A binder for this site on the META domain-containing protein from Clavibacter has to grip a surface of mixed chemistry. Its strands and loops set small nonpolar residues and glycines beside arginines and an aspartate, so a partner must cover the greasy patches while leaving charges and backbone groups with something to bond to.

Target sequence: MHDVRGNWHLVAASDSGGDLGVGDALITMRVGGGAVSGRGPCNDYRGPIGDAGEGMLRAVVPGTLPCEDGGLEARYLQDLARVSSLEVHDGHLVAAGPDDVRLEYAERSRG

Starting design, a helical minibinder of 79 residues: SKERMDEFEKYFESSPETPSFEKSWDKFAKGLSDEDQAKFAALWLKLAFPEEDEEFADMYPEQGKQLAAKFKAEKAAAQ

This is the structural model for those sequences.
Amino acid sequence: MHDVRGNWHLVAASDSGGDLGVGDALITMRVGGGAVSGRGPCNDYRGPIGDAGEGMLRAVVPGTLPCEDGGLEARYLQDLARVSSLEVHDGHLVAAGPDDVRLEYAERSRG
Amino acid sequence: SKERMDEFEKYFESSPETPSFEKSWDKFAKGLSDEDQAKFAALWLKLAFPEEDEEFADMYPEQGKQLAAKFKAEKAAAQ
Repeated sequence: MHDVRGNWHLVAASDSGGDLGVGDALITMRVGGGAVSGRGPCNDYRGPIGDAGEGMLRAVVPGTLPCEDGGLEARYLQDLARVSSLEVHDGHLVAAGPDDVRLEYAERSRG
Repeated sequence: SKERMDEFEKYFESSPETPSFEKSWDKFAKGLSDEDQAKFAALWLKLAFPEEDEEFADMYPEQGKQLAAKFKAEKAAAQ
């Protein structure tokens, strides 16, 4: 039983179309009481956390900066919006959803 | 309405934890105009992220519009 609250950075991402190919992109998610915020590939994003189950992060919204990332931001946010569970496994936050959505984050050390 | 937003701010500030967006919406934003609902959503985002940089505060009106529209569309689809 691990608290999902914390500052996290993305280390692996995949869905039914395969690996998202996040490379060296610094993608983060801060999980707080009732809300998330983070850095996507181009824009910051934020929004409420819903109940566990379908679409618990569906209301997350990004900023509006133009993005030349080959579609990575759109795919990351689409997958994030489908997440139905957040759990900590072996010190990693795992966000999982339907269609093989899996986002895995490591704990971000405070700078 | 202005009175509704003032009531919500007091509710939020008196809460020991970040109030749920959905419950806050049902109490304070349901039935308001589209414009006031967007303002409510922007206010909720502002209050929920007090540590965010002032640089990003200018994005809250647009993100509030997006959040309110998204939330209403999802609630309508659930009916």

At the start, the binder meets the target mainly through helix 3, helix 4 and the loop between them. Each candidate is made from the best design so far, called the reference, and compared with it. All structures and outcomes here are model predictions, untested by experiment.

The first candidate carries K46Q, E52D and Q63L, and its predicted affinity is higher than that of the starting design. In helix 4, Glu52 hydrogen-bonds to target Ser37, whereas the shorter Asp52 forms a salt bridge with target Arg46. Leu63 gives up the glutamine's hydrogen bonds to target Arg46 and the Pro62 backbone but still rests against target Val61, a natural partner for a nonpolar side chain. Binder position 46 makes no lasting contact in either form. The new ion pair plausibly outweighs the lost bonds, though no mutation is isolated. All three carry forward into the new reference.

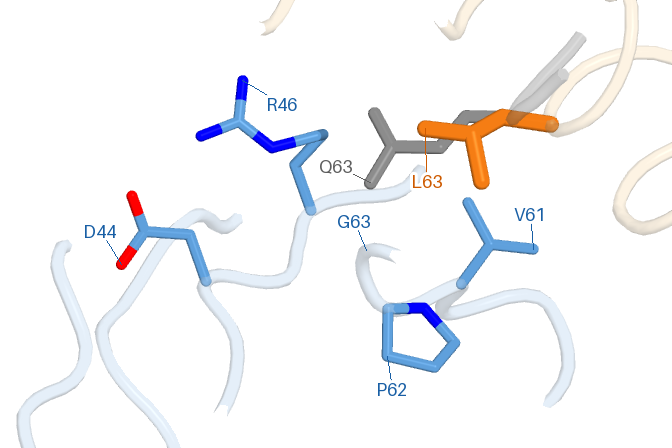
Q63L beside target Arg46, Val61 and Pro62, with the old side chain in gray, the new one in orange and target residues in blue. Throughout, dashed lines are the polar contacts of just the one model drawn; some don't hold up in repeat predictions, and the text doesn't count them.

With T18Q, D52W and L63V, predicted affinity falls sharply. The model cannot place this candidate reliably, so any explanation rests on the reference, where loop residue Thr18 touches target Gly34. Tryptophan at 52 cannot supply the charge that pairs with target Arg46, and valine at 63 has less reach toward target Val61. Either loss could matter.

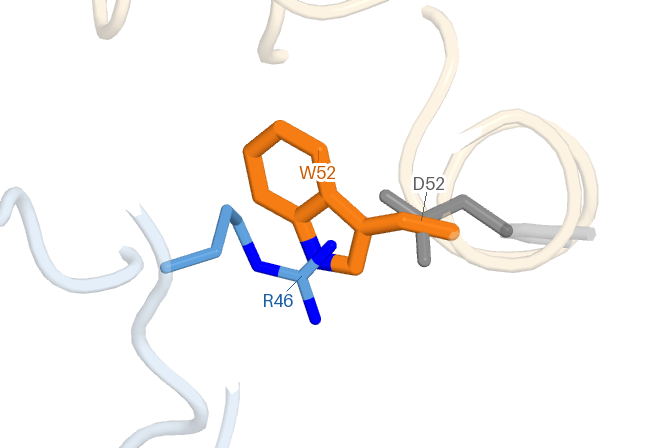
D52W overlaid on the reference pose, with target Arg46.

L45Y and E74Y together are predicted to impair binding severely. In the reference, Leu45 in helix 3 only grazes target Arg46, and Glu74 in helix 4 lies against target Arg58. No dependable pose emerges for the tyrosines, but a ring may be too bulky at 45, and the mutation at 74 removes an acid from beside a positive charge.

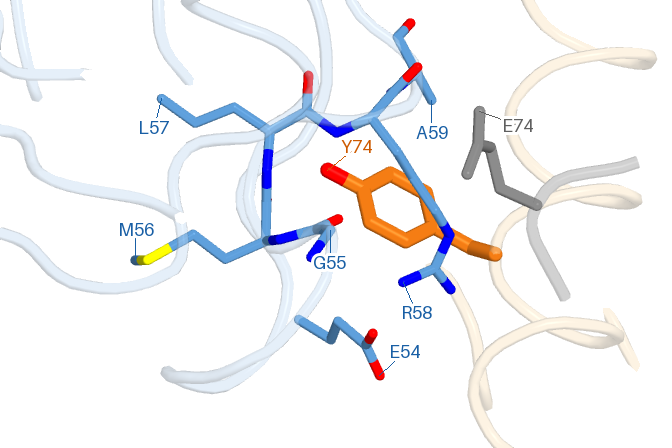
E74Y overlaid on the reference pose, near target Leu57, Arg58 and Ala59.

The candidate with E22Q, L45F and D52I is a much poorer predicted binder, and its position on the target is uncertain. Glu22 in helix 2 has little contact with target Arg58 to lose. The other mutations put a ring near target Arg46 and replace its salt-bridge partner with a hydrocarbon, which may leave that arginine crowded and its charge uncompensated.

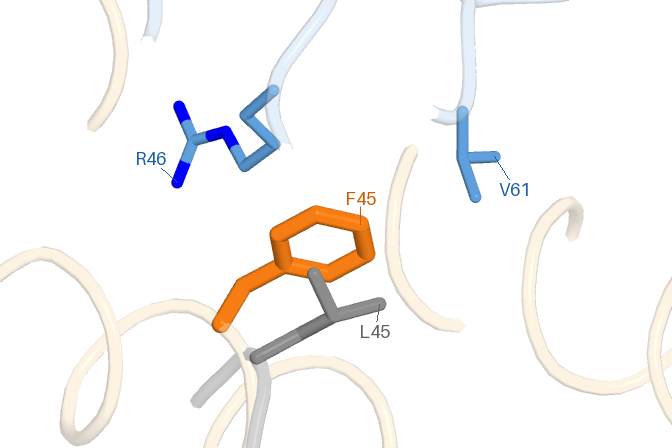
L45F with target Arg46 and Val61.

For E22R, D52Q and E74F, the predicted effect is strongly negative. Each mutation removes an acid near a target arginine: Glu22 and Glu74 by Arg58, and Asp52 by Arg46. Glutamine can hydrogen-bond but cannot form an ion pair, and the new Arg22 adds positive charge. A poorer electrostatic match is a reasonable inference, although there is no trustworthy pose to check it against.

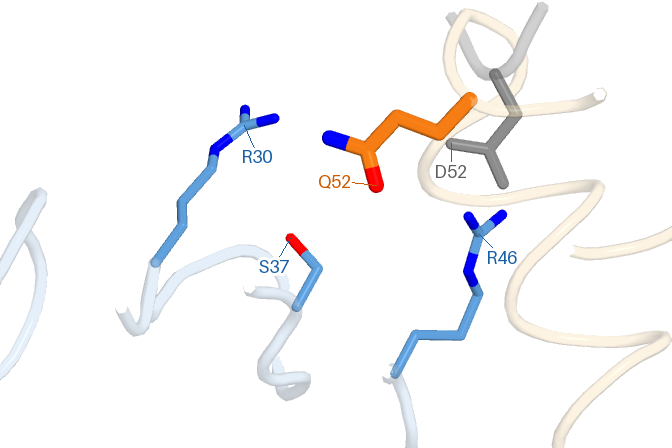
D52Q with target Arg30, Ser37 and Arg46.

Combining T18V, L63A and K70E gives far lower predicted affinity. In the reference, Lys70 of helix 4 lies along target Ala59 and Val61 and hydrogen-bonds to the Val60 backbone. Glutamate cannot donate such a bond. Alanine at 63 also removes most of the side chain that meets target Val61, while valine at 18 keeps roughly the shape of threonine. The candidate's own contacts are unresolved, but a weaker hold around target Val61 seems likely.

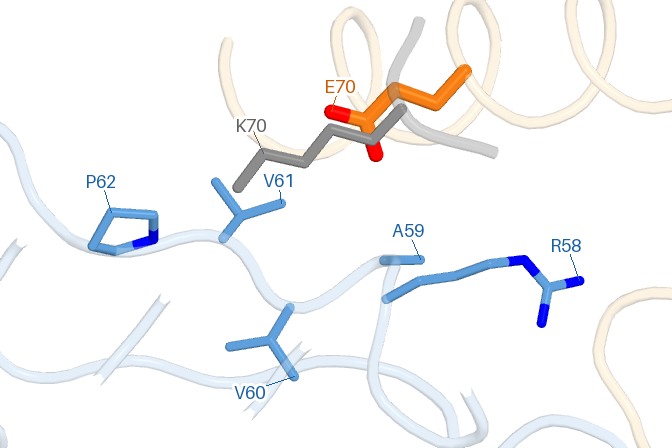
K70E beside the target segment from Arg58 to Pro62.

F21Y and F49Y each add a hydroxyl, and predicted affinity falls steeply. Phe21 in helix 2 sits against target Pro48, while Phe49, in the loop after helix 3, covers target Ala35, Val36, Ser37 and Arg46. A hydroxyl in a close nonpolar contact needs both room and a hydrogen-bond partner, and one of these sites may lack them. With both mutations present and no reliable pose, it is unclear which.

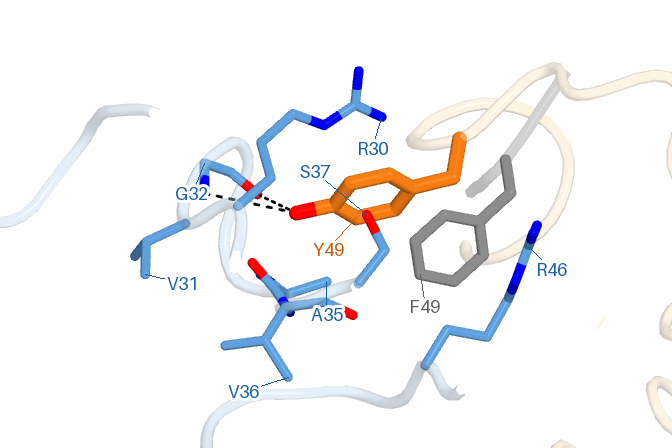
F49Y with target Ala35, Val36, Ser37 and Arg46.

Pairing K70E with F71K has a strongly negative predicted effect. Glutamate again removes the binder's donor to the target Val60 backbone. Next door, Phe71 rests against target Arg58, and lysine would replace that neutral ring with a like charge. Both mutations look ill suited to this target loop, though the model settles on no clear arrangement.

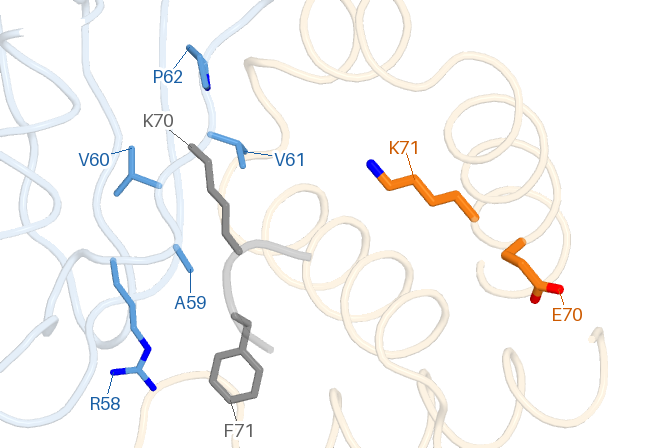
K70E and F71K overlaid on the reference pose, with target Arg58 through Pro62.

W44Y, Q66K and F71M make a far poorer predicted binder. In the reference, Trp44 of helix 3 spreads over target Gly47 and Pro48, Gln66 just brushes target Val61, Pro62 and Thr64, and Phe71 meets target Arg58. A broad indole suits the flat surface that glycine leaves exposed, and tyrosine may cover it less well. The candidate cannot be placed with confidence, and the added charge or the lost phenyl ring could also contribute.

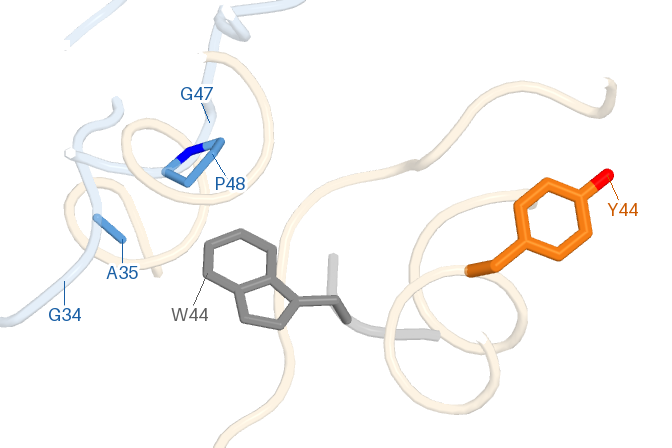
W44Y overlaid on the reference pose, with target Gly34, Ala35, Gly47 and Pro48.

With F56R and Y60Q, both in helix 4, predicted affinity is lower. Phe56 lies against target Asp44 and Arg46. Arg56 gains a salt bridge to that aspartate but brings its charge close to target Arg39 and Arg46, while position 60 has only a glancing contact with target Arg46 before and after. Repulsion and lost ring packing probably outweigh the new ion pair, a reminder to judge a salt bridge together with its neighbours.

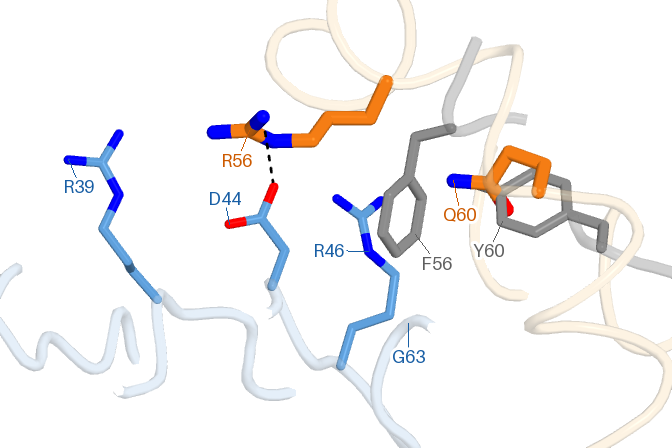
F56R and Y60Q with target Arg39, Asp44 and Arg46.

The set L45W, F49W and E74D is predicted to impair binding greatly. It enlarges both Leu45 and Phe49 near target Arg46 and shortens the acid that reaches target Arg58. No credible pose is available, but crowding would fit the earlier candidates with larger residues at 45 or 49, all of which also carry other mutations.

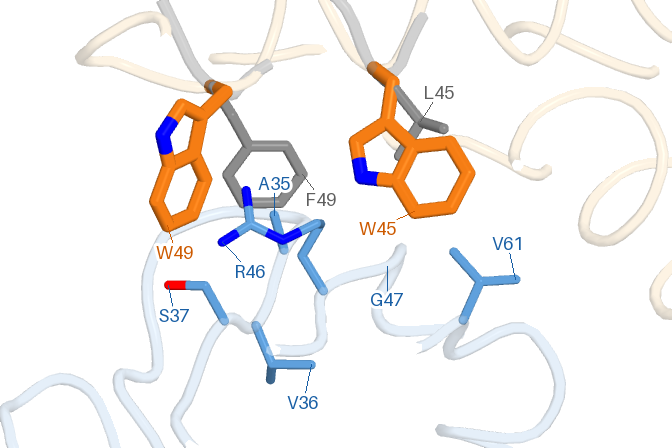
F49W and L45W overlaid on the reference pose, with target Ala35, Ser37, Arg46 and Gly47.

F21I, F56L and Q66A all shrink side chains, and the predicted effect is negative. Ile21 still meets target Pro48. Leu56 keeps the contact with target Asp44 but loses Arg46, and Ala66 retains only a faint touch on target Val61. Neither replacement for Phe56 packs against target Arg46, which suggests that an aromatic face is useful beside this arginine.

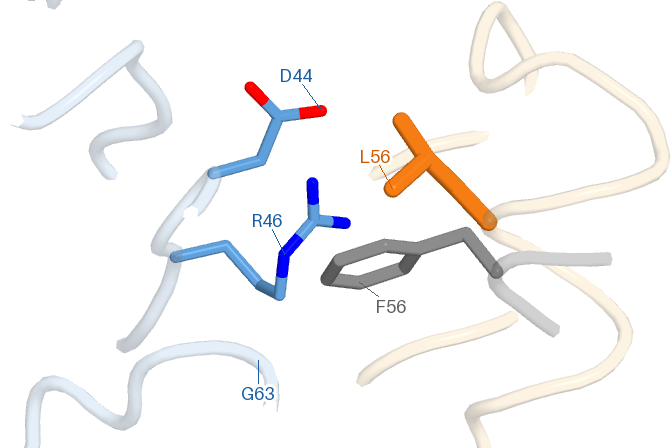
F56L with target Asp44, Arg46 and Gly63.

After K70A and F71M, predicted affinity falls. Alanine can reproduce neither the lysine's reach along target Ala59 and Val61 nor its bond to the Val60 backbone, and methionine removes the ring beside target Arg58. The setback is smaller than in either K70E candidate, hinting that an acid at 70 carries an extra cost, but the accompanying mutations differ and this pose too is uncertain.

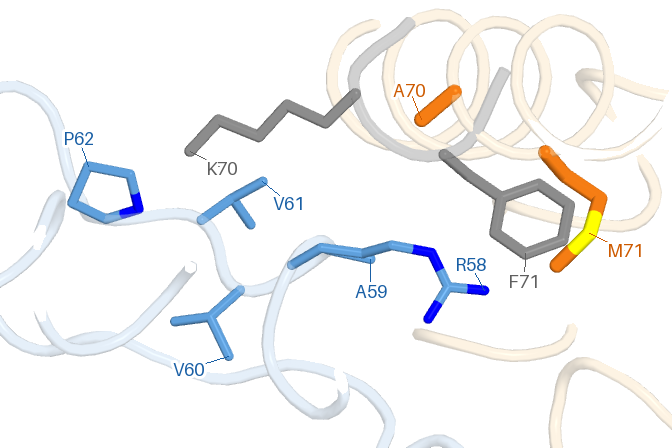
K70A and F71M with target Arg58 through Pro62.

For E17W, L63F and E74Q, predicted affinity is much lower. In the reference, loop residue Glu17 scarcely reaches target Arg5, while Leu63 and Glu74 lie against target Val61 and Arg58 respectively. Phenylalanine may overfill the leucine's space, and glutamine removes the charge that complements the arginine. The model offers no firm placement to distinguish these possibilities.

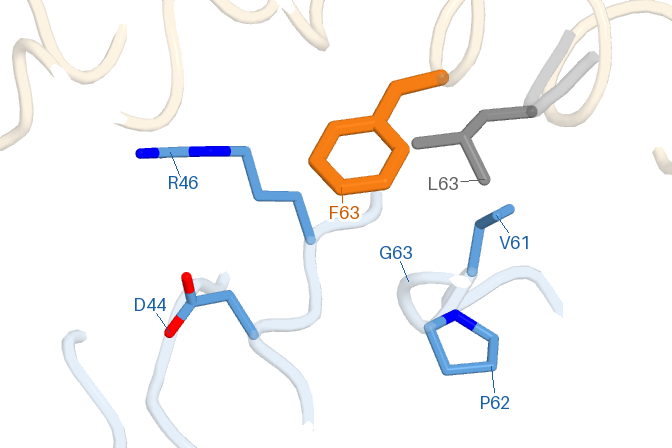
L63F with target Arg46, Val61 and Pro62.

The set K39A, D53N and Y60Q is predicted to improve binding greatly. Asp53 has no stable target contact and Tyr60 only skims target Arg46, but Asn53 and Gln60 both hydrogen-bond to that arginine. Position 39 in helix 3 stays out of contact. The pose shifts: Leu45 settles against target Arg46 and Gly47, Trp44 trades target Gly47 for Ala35, and Asp52 loses its salt bridge to target Arg46.

Amide oxygens are good acceptors for arginine and may favor this new seating. Y60Q makes no such bond when paired with F56R, so its role appears to depend on context, and the credit belongs to the set. This candidate becomes the reference.

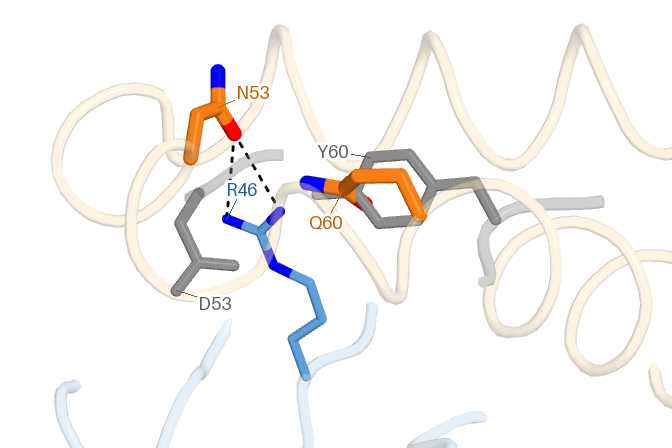
Y60Q and D53N with target Arg46.

When N53G, P61E and Q66K are added to helix 4, predicted affinity falls sharply. Gly53 loses the hydrogen bond to target Arg46. Position 61 contacts the target in neither form, and Lys66 preserves the glutamine's packing against target Val61 and its bond to the Pro62 backbone. The binder moves, so that the Phe49 backbone no longer bonds to target Arg46 and Asp52 stops packing against target Arg30 and Ser37. A new salt bridge from Glu51 to target Arg30 does not make up the difference. The lost amide, perhaps with glycine's tendency to loosen a helix, is the likeliest explanation.

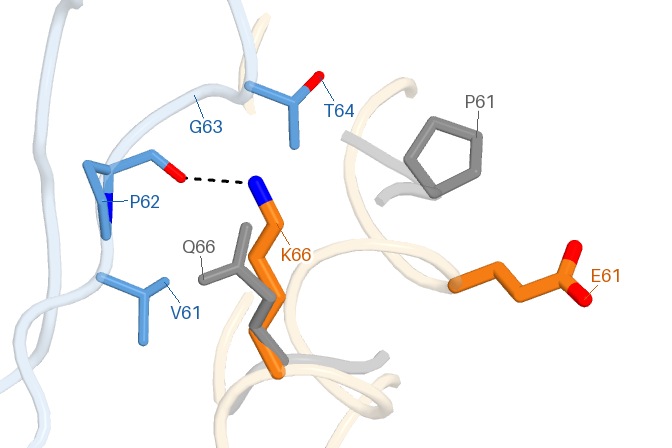
Q66K and P61E with target Val61 through Thr64.

F49T with L63S yields a poorer predicted binder. In the current reference, Phe49 spans target Arg30 to Gly32 and Ala35 to Ser37, and Leu63 fits against target Arg46, Val61 and Pro62. Thr49 offers only a hydrogen bond to target Arg46, and Ser63 hardly reaches target Val61. Small polar side chains appear unable to replace so much nonpolar packing.

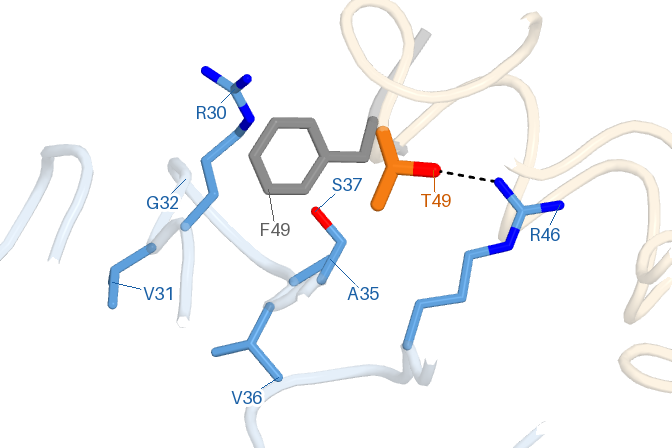
F49T with target Arg30 to Gly32, Ala35 to Ser37, and Arg46.

For E3S and S24T, the predicted effect is positive. Neither position 3, in the binder's opening loop, nor position 24 in helix 2 makes a persistent target contact before or after, so the contacts do not explain the gain. Both mutations are kept.

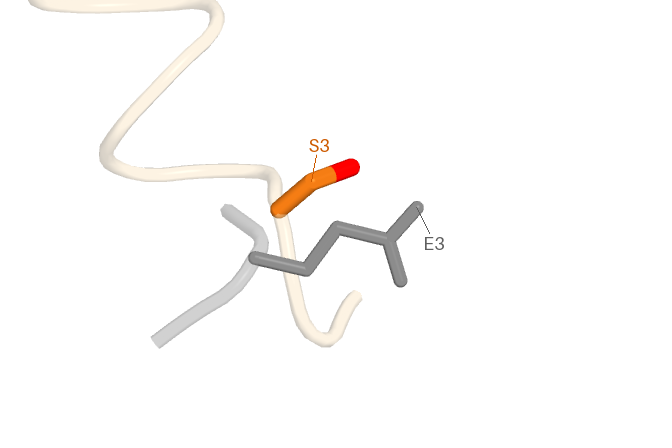
E3S, with no target residue close enough to be drawn.

This candidate is the best design overall and a far better predicted binder than the start, with a confidently modelled interface. It carries E3S, S24T, K39A, K46Q, E52D, D53N, Y60Q and Q63L.

Final sequence: SKSRMDEFEKYFESSPETPSFEKTWDKFAKGLSDEDQAAFAALWLQLAFPEDNEEFADMQPELGKQLAAKFKAEKAAAQ

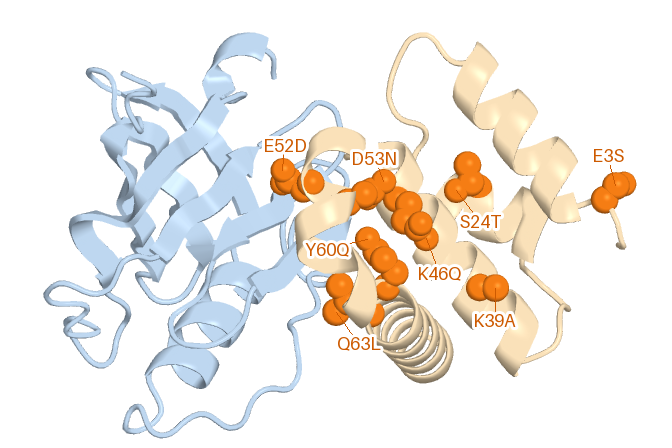
The whole final complex, with the target in pale blue, the binder in pale orange and side chains that differ from the start as orange spheres.

The predictions favor a binder that covers the target's small residues with fitted nonpolar side chains: Phe49 over the stretches around target Val31 and Val36, Trp44, Phe21 and Leu67 around target Pro48, and Leu63 against target Val61. Target Arg46 is best served by packing from Leu45, Phe56 and Leu63 together with a neutral acceptor, Asn53. Gln60 arrives with that asparagine, but its hydrogen bond is not evident in the final model. At the flanks, the favored design pairs Asp52 with target Arg30 and Ser37 and Glu74 with target Arg58, while Gln66 and Lys70 provide long donors to the target's loop backbone.

The predictions disfavor removing those acids, placing positive charge beside the target's arginines, putting an acid at 70 or glycine at 53, adding rings at 45, and changing the size of Phe49 or Leu63 in either direction. Because every candidate combines mutations, these preferences are firmer for the combinations than for any single position.